# Reading the interface between a minibinder and an AHH domain-containing protein

The target is an AHH domain-containing protein from Pseudomonadales, possibly just one domain of it: MIDPLGLCSSKLNNALGGTTGDHLQAHHVIPEQIWKNHTSFFSAIGLGGDMDKKENGVLMPESEAKAKQMGRMFYHCGSHTKYSEGVDFEVSRISTAYSAGTITDSVARDKIAALQNRNRVLLQAPGVPGITPKRLG

The starting design is a 69-residue minibinder: SDDDDEYYEKLYELMEKLFELISSGEITEEVKKKLRKIKKKLKKLKKKNPGAPYLLNMIIEFIEEILNL

Predicted structure:
């Protein structure tokens, strides 16, 4: 398994305005592995260069302590296989509909943006005192 | 389909309401009553989309934890 998070996270981190050592981690809303598994689809709908753009990103606390400090429910530390599988399922449904001709490239782009917006909002869920922040799994 | 369009509109509305309720500070019994309504609606949305994303499940569990405070 290639670990592109070091290099790809730097591009995304810059797009999101993050700084080194701020204890935030740039998180691809559609994870890099999922994007790359669907490269032909993203290219076909005009998003071929967009993996590291801010529309596909969110700055996440990198620890439980930072999440508490920021009043955030979720933090990103380590692998997130369950999250990625859910995203892959949704991207695959959109890709299949596009390939079958039941939606246009414009509609597919809208559905990808909606997926990205929804997950960005959910990942930024506020924390609640008395509830331990959750690691994205 | 019109169910798909209604799904996304309702999801965004519920997320906005959820975040407003929990960001207002105090989790009162009145807030919990509203959170139970939101949880029920989120579960209905999840049923309409059986491949519901992992994050929706975590948000439902998060609401359940709030309700147990």
């Amino acid at each position: 398994m290639i670990d592109p998070l070091g290099l790809c996270s730097s591009k995304l981190n810059n797009a999101l305005g993050g700084t080194t050592g701020d204890h935030l981690q740039a998180h691809h809303v559609i994870p890099e592995q999922i994007w790359k598994n669907h490269t032909s689809f993203f290219s076909a709908i005009g998003l071929g260069g967009d993996m590291d753009k801010k529309e596909n990103g969110v700055l996440m606390p990198e620890s439980e302590a930072k999440a508490k400090q920021m009043g955030r429910m979720f933090y990103h530390c380590g692998s997130h296989t369950k999250y990625s599988e859910g995203v892959d399922f949704e991207v695959s449904r959109i890709s299949t509909a596009y390939s079958a001709g039941t939606i246009t490239d414009s509609v597919a782009r809208d559905k990808i943006a909606a997926l990205q917006n929804r997950n960005r909002v959910l990942l930024q869920a506020p924390g609640v005192p008395g509830i331990t922040p959750k690691r994205l799994g | 389909s019109d169910d798909d369009d209604e799904y996304y509109e309702k999801l965004y509305e519920l997320m906005e309401k959820l975040f407003e309720l929990i960001s207002s500070g105090e989790i009162t019994e009145e807030v919990k009553k509203k959170l139970r309504k939101i949880k029920k609606k989120l579960k209905k949305l999840k049923k309409k989309n059986p491949g519901a994303p992992y994050l929706l499940n975590m948000i439902i569990e998060f609401i359940e934890e709030i309700l147990n405070l």

Binder helix 1 lies along the target helix bearing Arg118, Val121 and Leu122 and reaches the following loop at Pro126 and Val128. Binder helix 3 runs from target Lys82 and Tyr83, past Phe74, to Ile131 and Lys134. Every residue numbered above 69 belongs to the target, and all others named here are the binder's.

Nothing here is measured experimentally; structures and binding effects alike are computational predictions. Each candidate is made from, and compared with, the best design so far, called the parent.

## Around the target's Pro126 loop

Problem: Is the Phe19 to Met candidate predicted to be a stronger binder than the parent?

Solution: No, equivalent, so the parent stays. In helix 1, Phe19 rests against target Val121, Ala125 and Pro126, while methionine reaches only Ala125. New contacts elsewhere, including Ile27 against target Val128, may compensate.

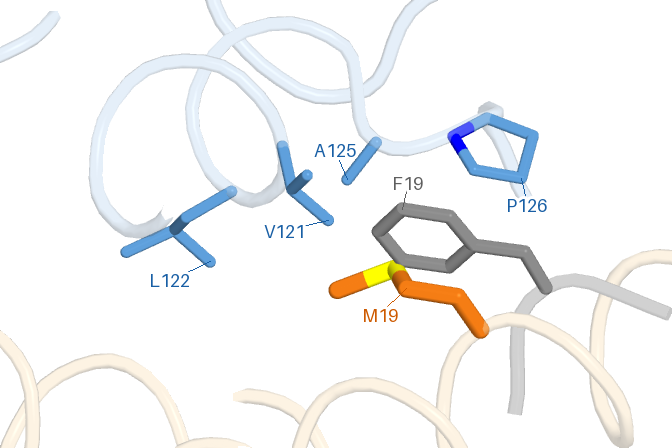
Phe19 to Met beside target Val121, Ala125 and Pro126, with the old side chain gray, the new one orange and target residues blue. Dashes in these pictures mark polar contacts in a single prediction; only those that persist from model to model count as bonds in the text.

Problem: My colleague expects Phe19 to Ile, Ile27 to Val and Glu65 to Asp together to weaken binding. Do you agree?

Solution: No, predicted binding is comparable, and the parent stays. Ile19 keeps only Pro126, position 27 still just grazes Val128, and Asp65 preserves both the Ile131 contact and the salt bridge to target Lys134.

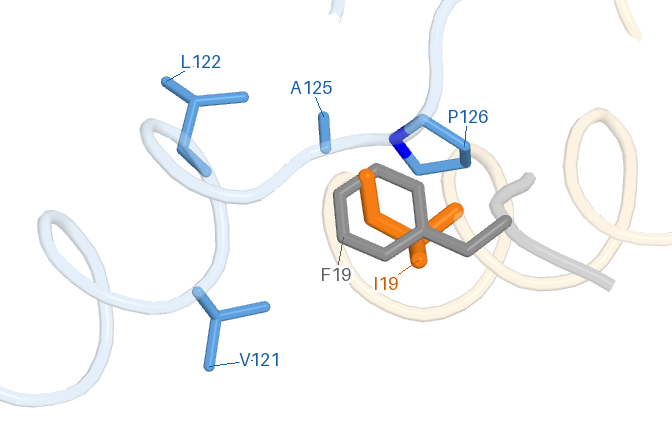
Phe19 to Ile beside target Val121, Ala125 and Pro126.

Problem: Do Ile22 to Arg, Leu55 to Ile and Glu65 to Met make the binder stickier?

Solution: No, it is predicted to be far less sticky. In the parent, Ile22 meets target Pro126 and Val128, Leu55 nestles among Tyr83, Asn119, Leu122 and Leu123, and Glu65 pairs with Lys134. The candidate cannot be placed reliably on the target. A charge on a nonpolar patch, altered branching or a missing salt bridge could each contribute.

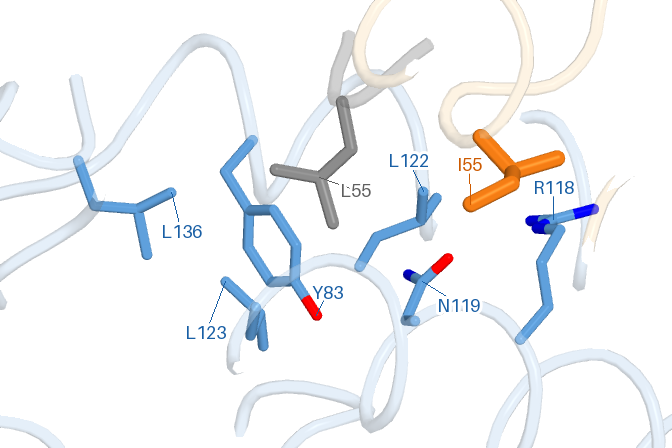
Leu55 to Ile, overlaid on the parent's pose, among target Tyr83, Asn119, Leu122 and Leu123.

Problem: Does combining Phe19 to Met with Ile22 to Tyr give a stronger binder?

Solution: No, predicted binding is far weaker, with no trustworthy bound arrangement. Since Met19 alone is tolerated, suspicion falls on Tyr22 or the combination. The spot against target Pro126 and Val128 may suit a compact nonpolar side chain better than tyrosine or arginine.

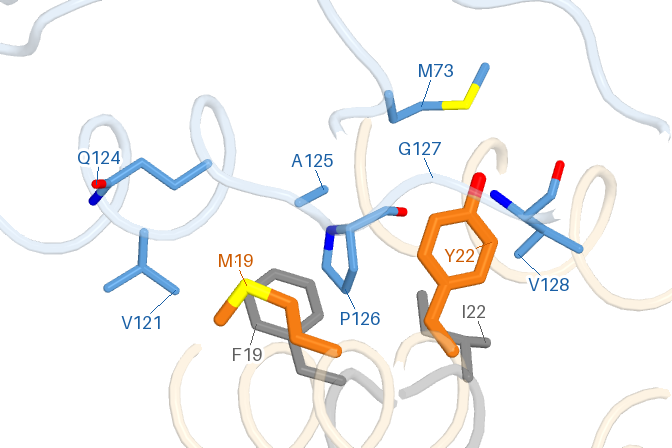
Ile22 to Tyr and Phe19 to Met, overlaid on the parent's pose, near target Ala125, Pro126 and Val128.

## Beside the target's lysines

Problem: Is my colleague right that Met58 to Glu makes the design bind more poorly?

Solution: No, it is predicted to bind more strongly and becomes the parent. In helix 3, Met58 lies against target Phe74 and Lys134. Glutamate keeps both contacts and adds a salt bridge to Lys134, which also gains a bridge from Glu61 and contact with Phe62. Pairing charges without giving up packing probably explains the gain.

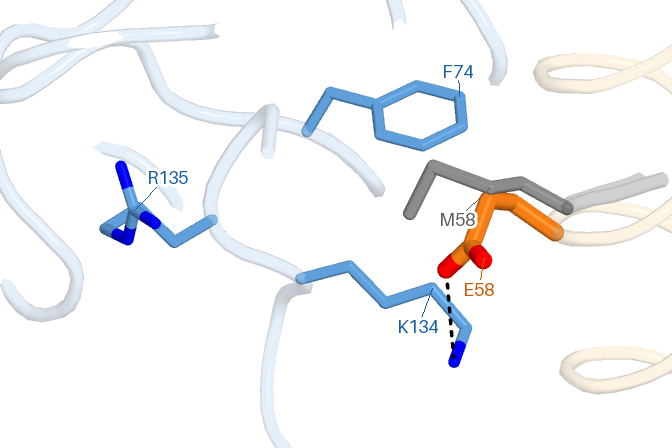
Met58 to Glu beside target Phe74, Lys134 and Arg135.

Problem: Does Asp4 to Glu make the binder stickier?

Solution: No, it is modelled as about equally sticky, so Asp4 stays. Aspartate, early in helix 1, forms a salt bridge with target Lys111, which glutamate only brushes. That bridge seems to matter little.

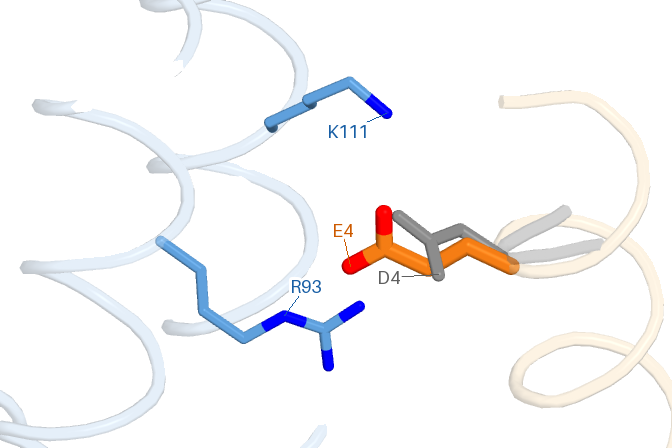
Asp4 to Glu near target Arg93 and Lys111, with the parent overlaid on the candidate's pose.

## The binder's loop and the aromatic contacts

Problem: Is a candidate with Asp2 to Pro, Lys46 to Arg and Ala52 to Pro a stronger binder?

Solution: Yes, far stronger by prediction, and all three changes carry forward. In the loop before helix 3, Ala52 hardly reaches target Glu90, whereas Pro52 sits against Gly86 and Phe89, and Pro50 now meets Glu90. Proline may stiffen the loop while adding nonpolar surface. Positions 2 and 46 make no lasting target contact before or after, but could affect their helices, so the credit cannot be assigned.

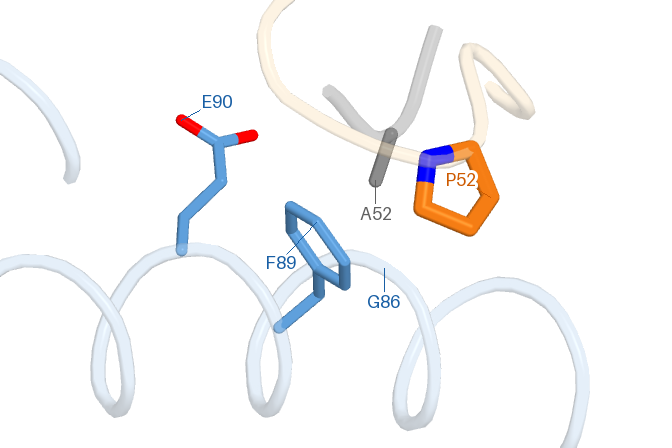
Ala52 to Pro beside target Gly86, Phe89 and Glu90.

Problem: My colleague thinks Tyr12 to Asp with Tyr54 to Trp binds more poorly. What is your opinion?

Solution: The prediction agrees, and neither change is kept. Position 12 trades packing against target Val121 for a salt bridge with Arg118. Tyr54, early in helix 3, lies against Lys82, Tyr83 and Gly137 and hydrogen-bonds to the Gly137 backbone. Tryptophan reaches Phe74 and Leu136 as well, but loses that bond.

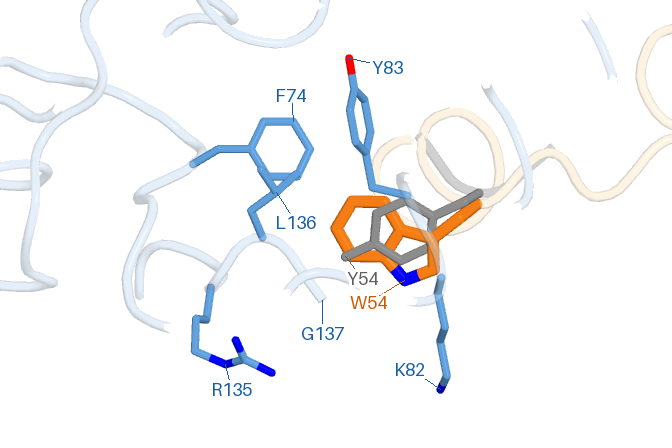
Tyr54 to Trp among target Phe74, Lys82, Tyr83 and Gly137.

Problem: Does Tyr54 to Trp alone make the binder stickier?

Solution: No, it is predicted to be far less sticky. Tryptophan retains target Lys82 and Tyr83 but loses Gly137 entirely, and the contacts of Pro50 with Glu90 and Leu55 with Asn119 disappear. Tyrosine's hydroxyl probably supplies a bond that the larger ring cannot reproduce.

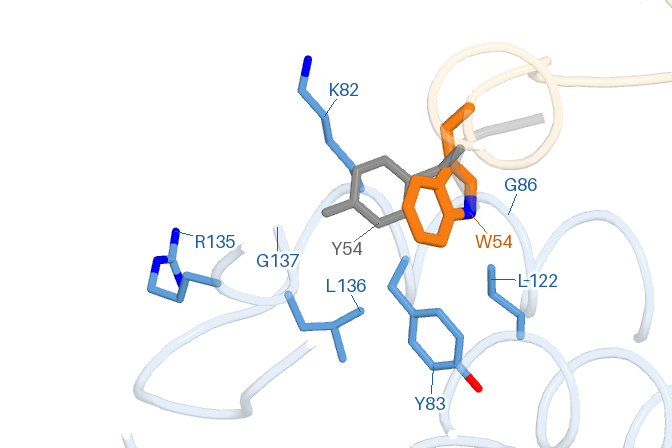
Tyr54 to Trp beside target Lys82, Tyr83 and Gly137.

Problem: Is the Ser23 to Lys candidate a stronger binder than the parent?

Solution: No, its computed binding is weaker. Ser23 in helix 1 skims target Pro126, while lysine finds no steady partner, and Ile27 gains contact with Val128. These contacts do not explain the loss.

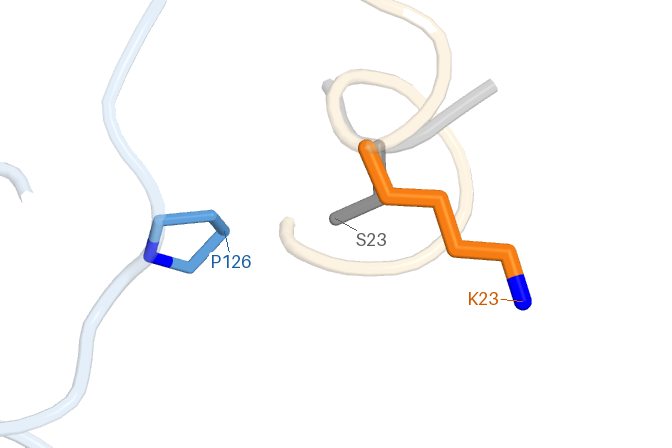
Ser23 to Lys near target Pro126.

Problem: Do Glu20 to Asp and Tyr54 to Trp weaken binding, as my colleague suspects?

Solution: Yes, predicted binding is far weaker. Neither acid at position 20 engages the target consistently. Trp54 hydrogen-bonds to the backbone of target Lys82 and reaches Leu122 and Leu136, but leaves Gly137. The substitute bond apparently does not make up for the original.

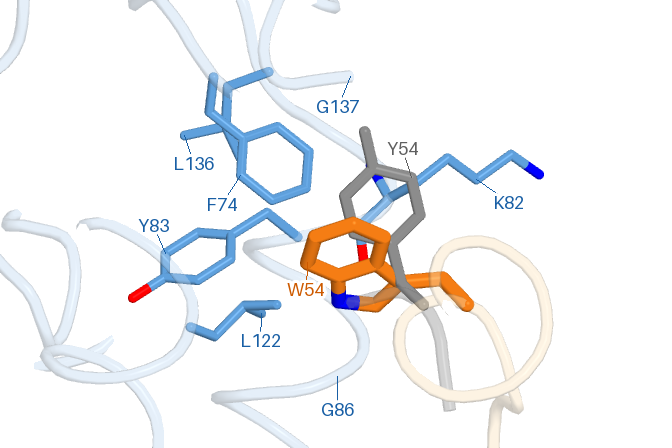
Tyr54 to Trp among target Lys82, Tyr83, Leu122 and Leu136.

Problem: Do Tyr54 to Trp and Leu55 to Val together make the binder stickier?

Solution: No, the modelled candidate is less sticky. Trp54 spreads onto target Phe74, Leu122 and Leu136, again without the Gly137 bond. Leu55 touches Phe74, Tyr83, Asn119, Leu122 and Leu123, but valine keeps only Leu122. A smaller neighbour seems insufficient to make tryptophan fit as tyrosine does.

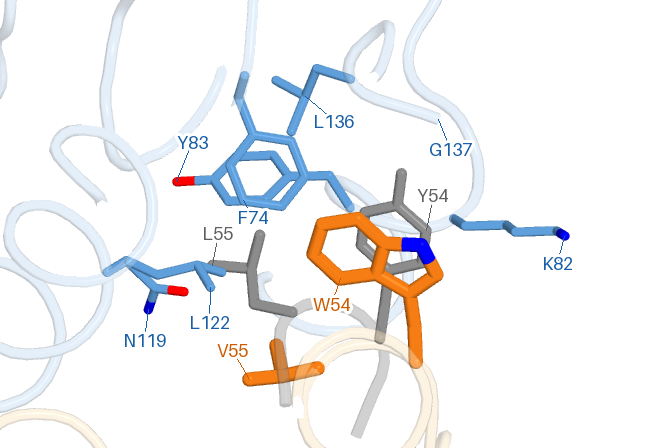
Tyr54 to Trp and Leu55 to Val among target Phe74, Tyr83, Asn119 and Leu122.

Problem: Does Phe19 to Ile by itself give a stronger binder?

Solution: No, it is predicted to be far weaker. Isoleucine touches target Ala125 and Pro126 but misses Val121, and Leu55 loses Leu123. Yet this change was tolerated earlier, in another parent and alongside two other changes. Its cost appears to depend on context, which the local contacts do not explain.

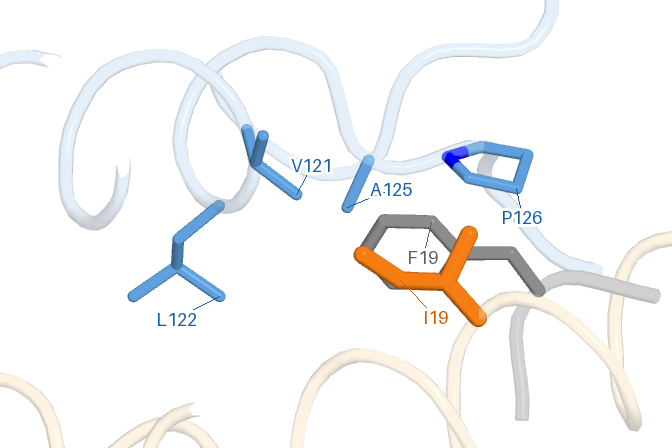
Phe19 to Ile beside target Val121, Leu122, Ala125 and Pro126.

## Along helix 3

Problem: My colleague expects poorer binding from Pro50 to Val with Phe62 to Tyr. Is that so?

Solution: No, predicted binding is stronger, and this becomes the parent. Tyr62 keeps phenylalanine's contacts with target Met73, Gly127, Val128, Ile131 and Lys134 and adds a hydrogen bond to the Val128 backbone. Loops often leave backbone groups free for such a hydroxyl. Position 50 exchanges packing against Glu90 for a backbone hydrogen bond to Arg93, so this candidate alone cannot separate the two changes.

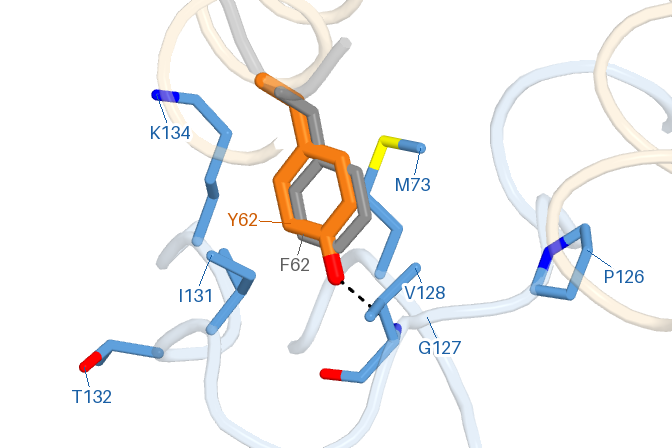
Phe62 to Tyr among target Met73, Gly127, Val128, Ile131 and Lys134.

Problem: Does Tyr54 to Trp make this new parent stickier?

Solution: No, less sticky by prediction. Tryptophan gains target Leu122 and Leu136 but gives up Gly137, while Tyr8 and Tyr12 lose hydrogen bonds to Arg118. Every Trp54 candidate lacks the Gly137 bond, making it a likely common cause, though it does not explain why the losses differ in size.

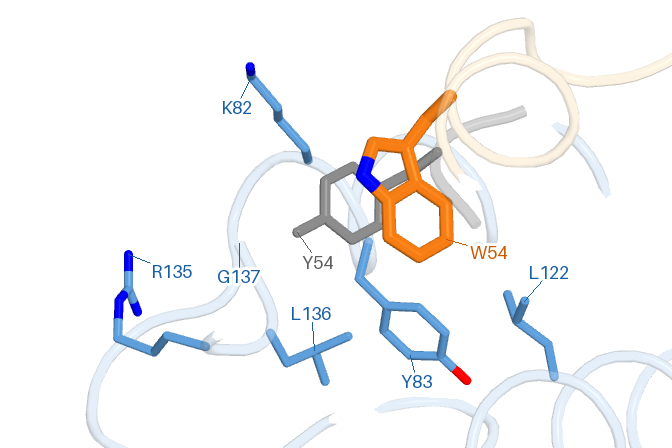
Tyr54 to Trp beside target Lys82, Tyr83, Leu136 and Gly137.

Problem: Is the candidate with only Leu55 to Val a stronger binder?

Solution: No, modelled binding is weaker. Valine holds on to target Leu122 but falls short of Phe74, Tyr83, Asn119 and Leu123. This largely nonpolar pocket seems to need leucine's reach.

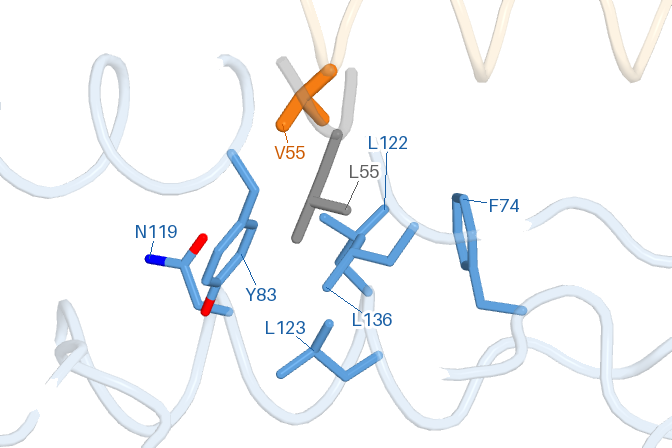
Leu55 to Val among target Phe74, Tyr83, Asn119, Leu122 and Leu123.

## Beside the target's arginines

Problem: Is it true, as my colleague thinks, that changing Val50 to Pro weakens binding?

Solution: No, computed binding is comparable, and Val50 stays. The restored proline keeps the backbone hydrogen bond to target Arg93 and touches Glu90. Since undoing this change makes little difference, Phe62 to Tyr probably accounts for the pair's earlier gain.

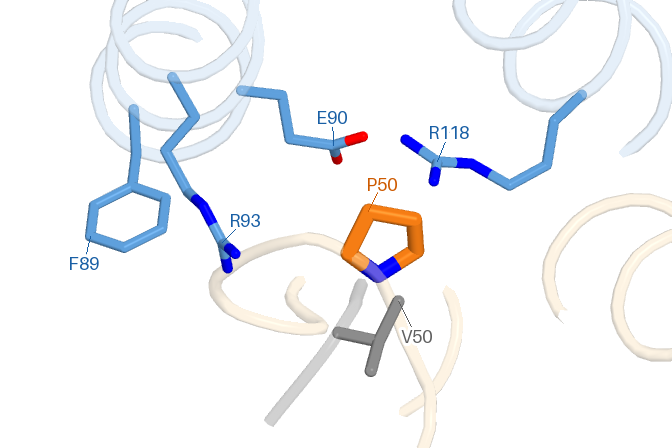
Val50 to Pro near target Phe89, Glu90 and Arg93.

Problem: Does Val50 to Thr make the binder stickier?

Solution: No, it is predicted to be less sticky. Threonine loses the backbone bond and only grazes target Phe89 and Arg93. It resembles valine in shape, so its hydroxyl may favor a loop arrangement different from that of nonpolar valine or proline.

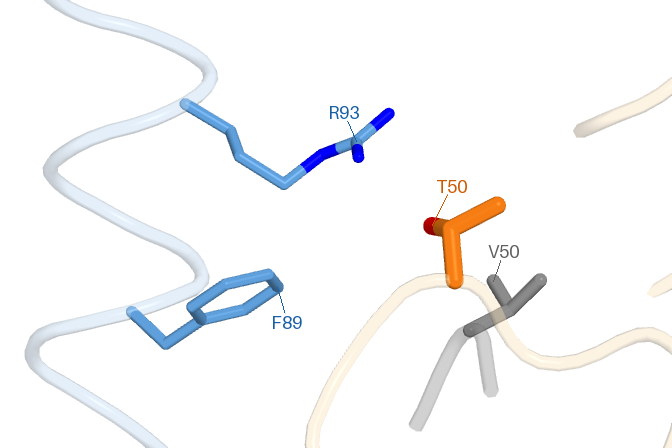
Val50 to Thr beside target Phe89 and Arg93.

Problem: Is the Tyr12 to Trp candidate a stronger binder than the parent?

Solution: No, the two are predicted to be equivalent, and Tyr12 stays. Tyrosine lies against target Arg118 and Val121 and hydrogen-bonds to the Arg118 backbone. Tryptophan keeps only Val121, which suggests that this hydrogen bond is dispensable.

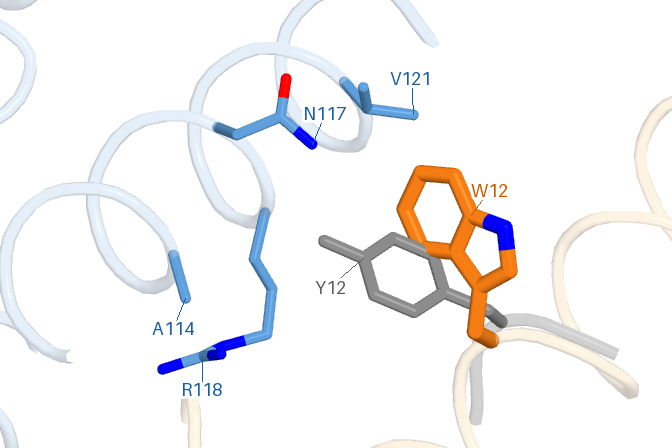
Tyr12 to Trp beside target Ala114, Asn117, Arg118 and Val121.

## The whole interface

The best design carries Asp2 to Pro, Lys46 to Arg, Pro50 to Val, Ala52 to Pro, Met58 to Glu and Phe62 to Tyr. It has a confidently modelled interface and is predicted to bind far better than the starting design.

Its sequence is: SPDDDEYYEKLYELMEKLFELISSGEITEEVKKKLRKIKKKLKKLRKKNVGPPYLLNEIIEYIEEILNL

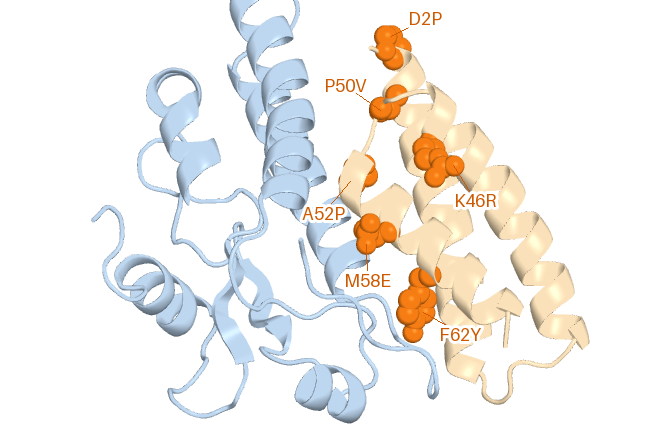
The final complex, with the target pale blue, the binder pale orange and side chains that differ from the start as orange spheres.

What does this target want from a binder? The predictions point most clearly to helix 3. They favor tyrosine at 54, bonded to the backbone of target Gly137, and leucine at 55, reaching into the pocket around Tyr83 and Leu122. They also favor glutamate at 58, paired with target Lys134, and probably tyrosine at 62, bonded to the Val128 backbone. Both of these last changes add a polar interaction while preserving existing packing.

In the preceding loop, the predictions favor valine or proline at 50. Proline at 52 fits well, although its benefit is seen only together with Pro2 and Arg46. On helix 1, phenylalanine at 19 and isoleucine at 22 are the safest choices against the target's Pro126 loop, while position 4 accepts either acid and position 12 accepts tyrosine or tryptophan.

The predictions disfavor tryptophan at 54, valine at 55, threonine at 50 and lysine at 23. Isoleucine at 19 can be very costly depending on context, and arginine and tyrosine at 22 are suspect, though each is tried only alongside other changes.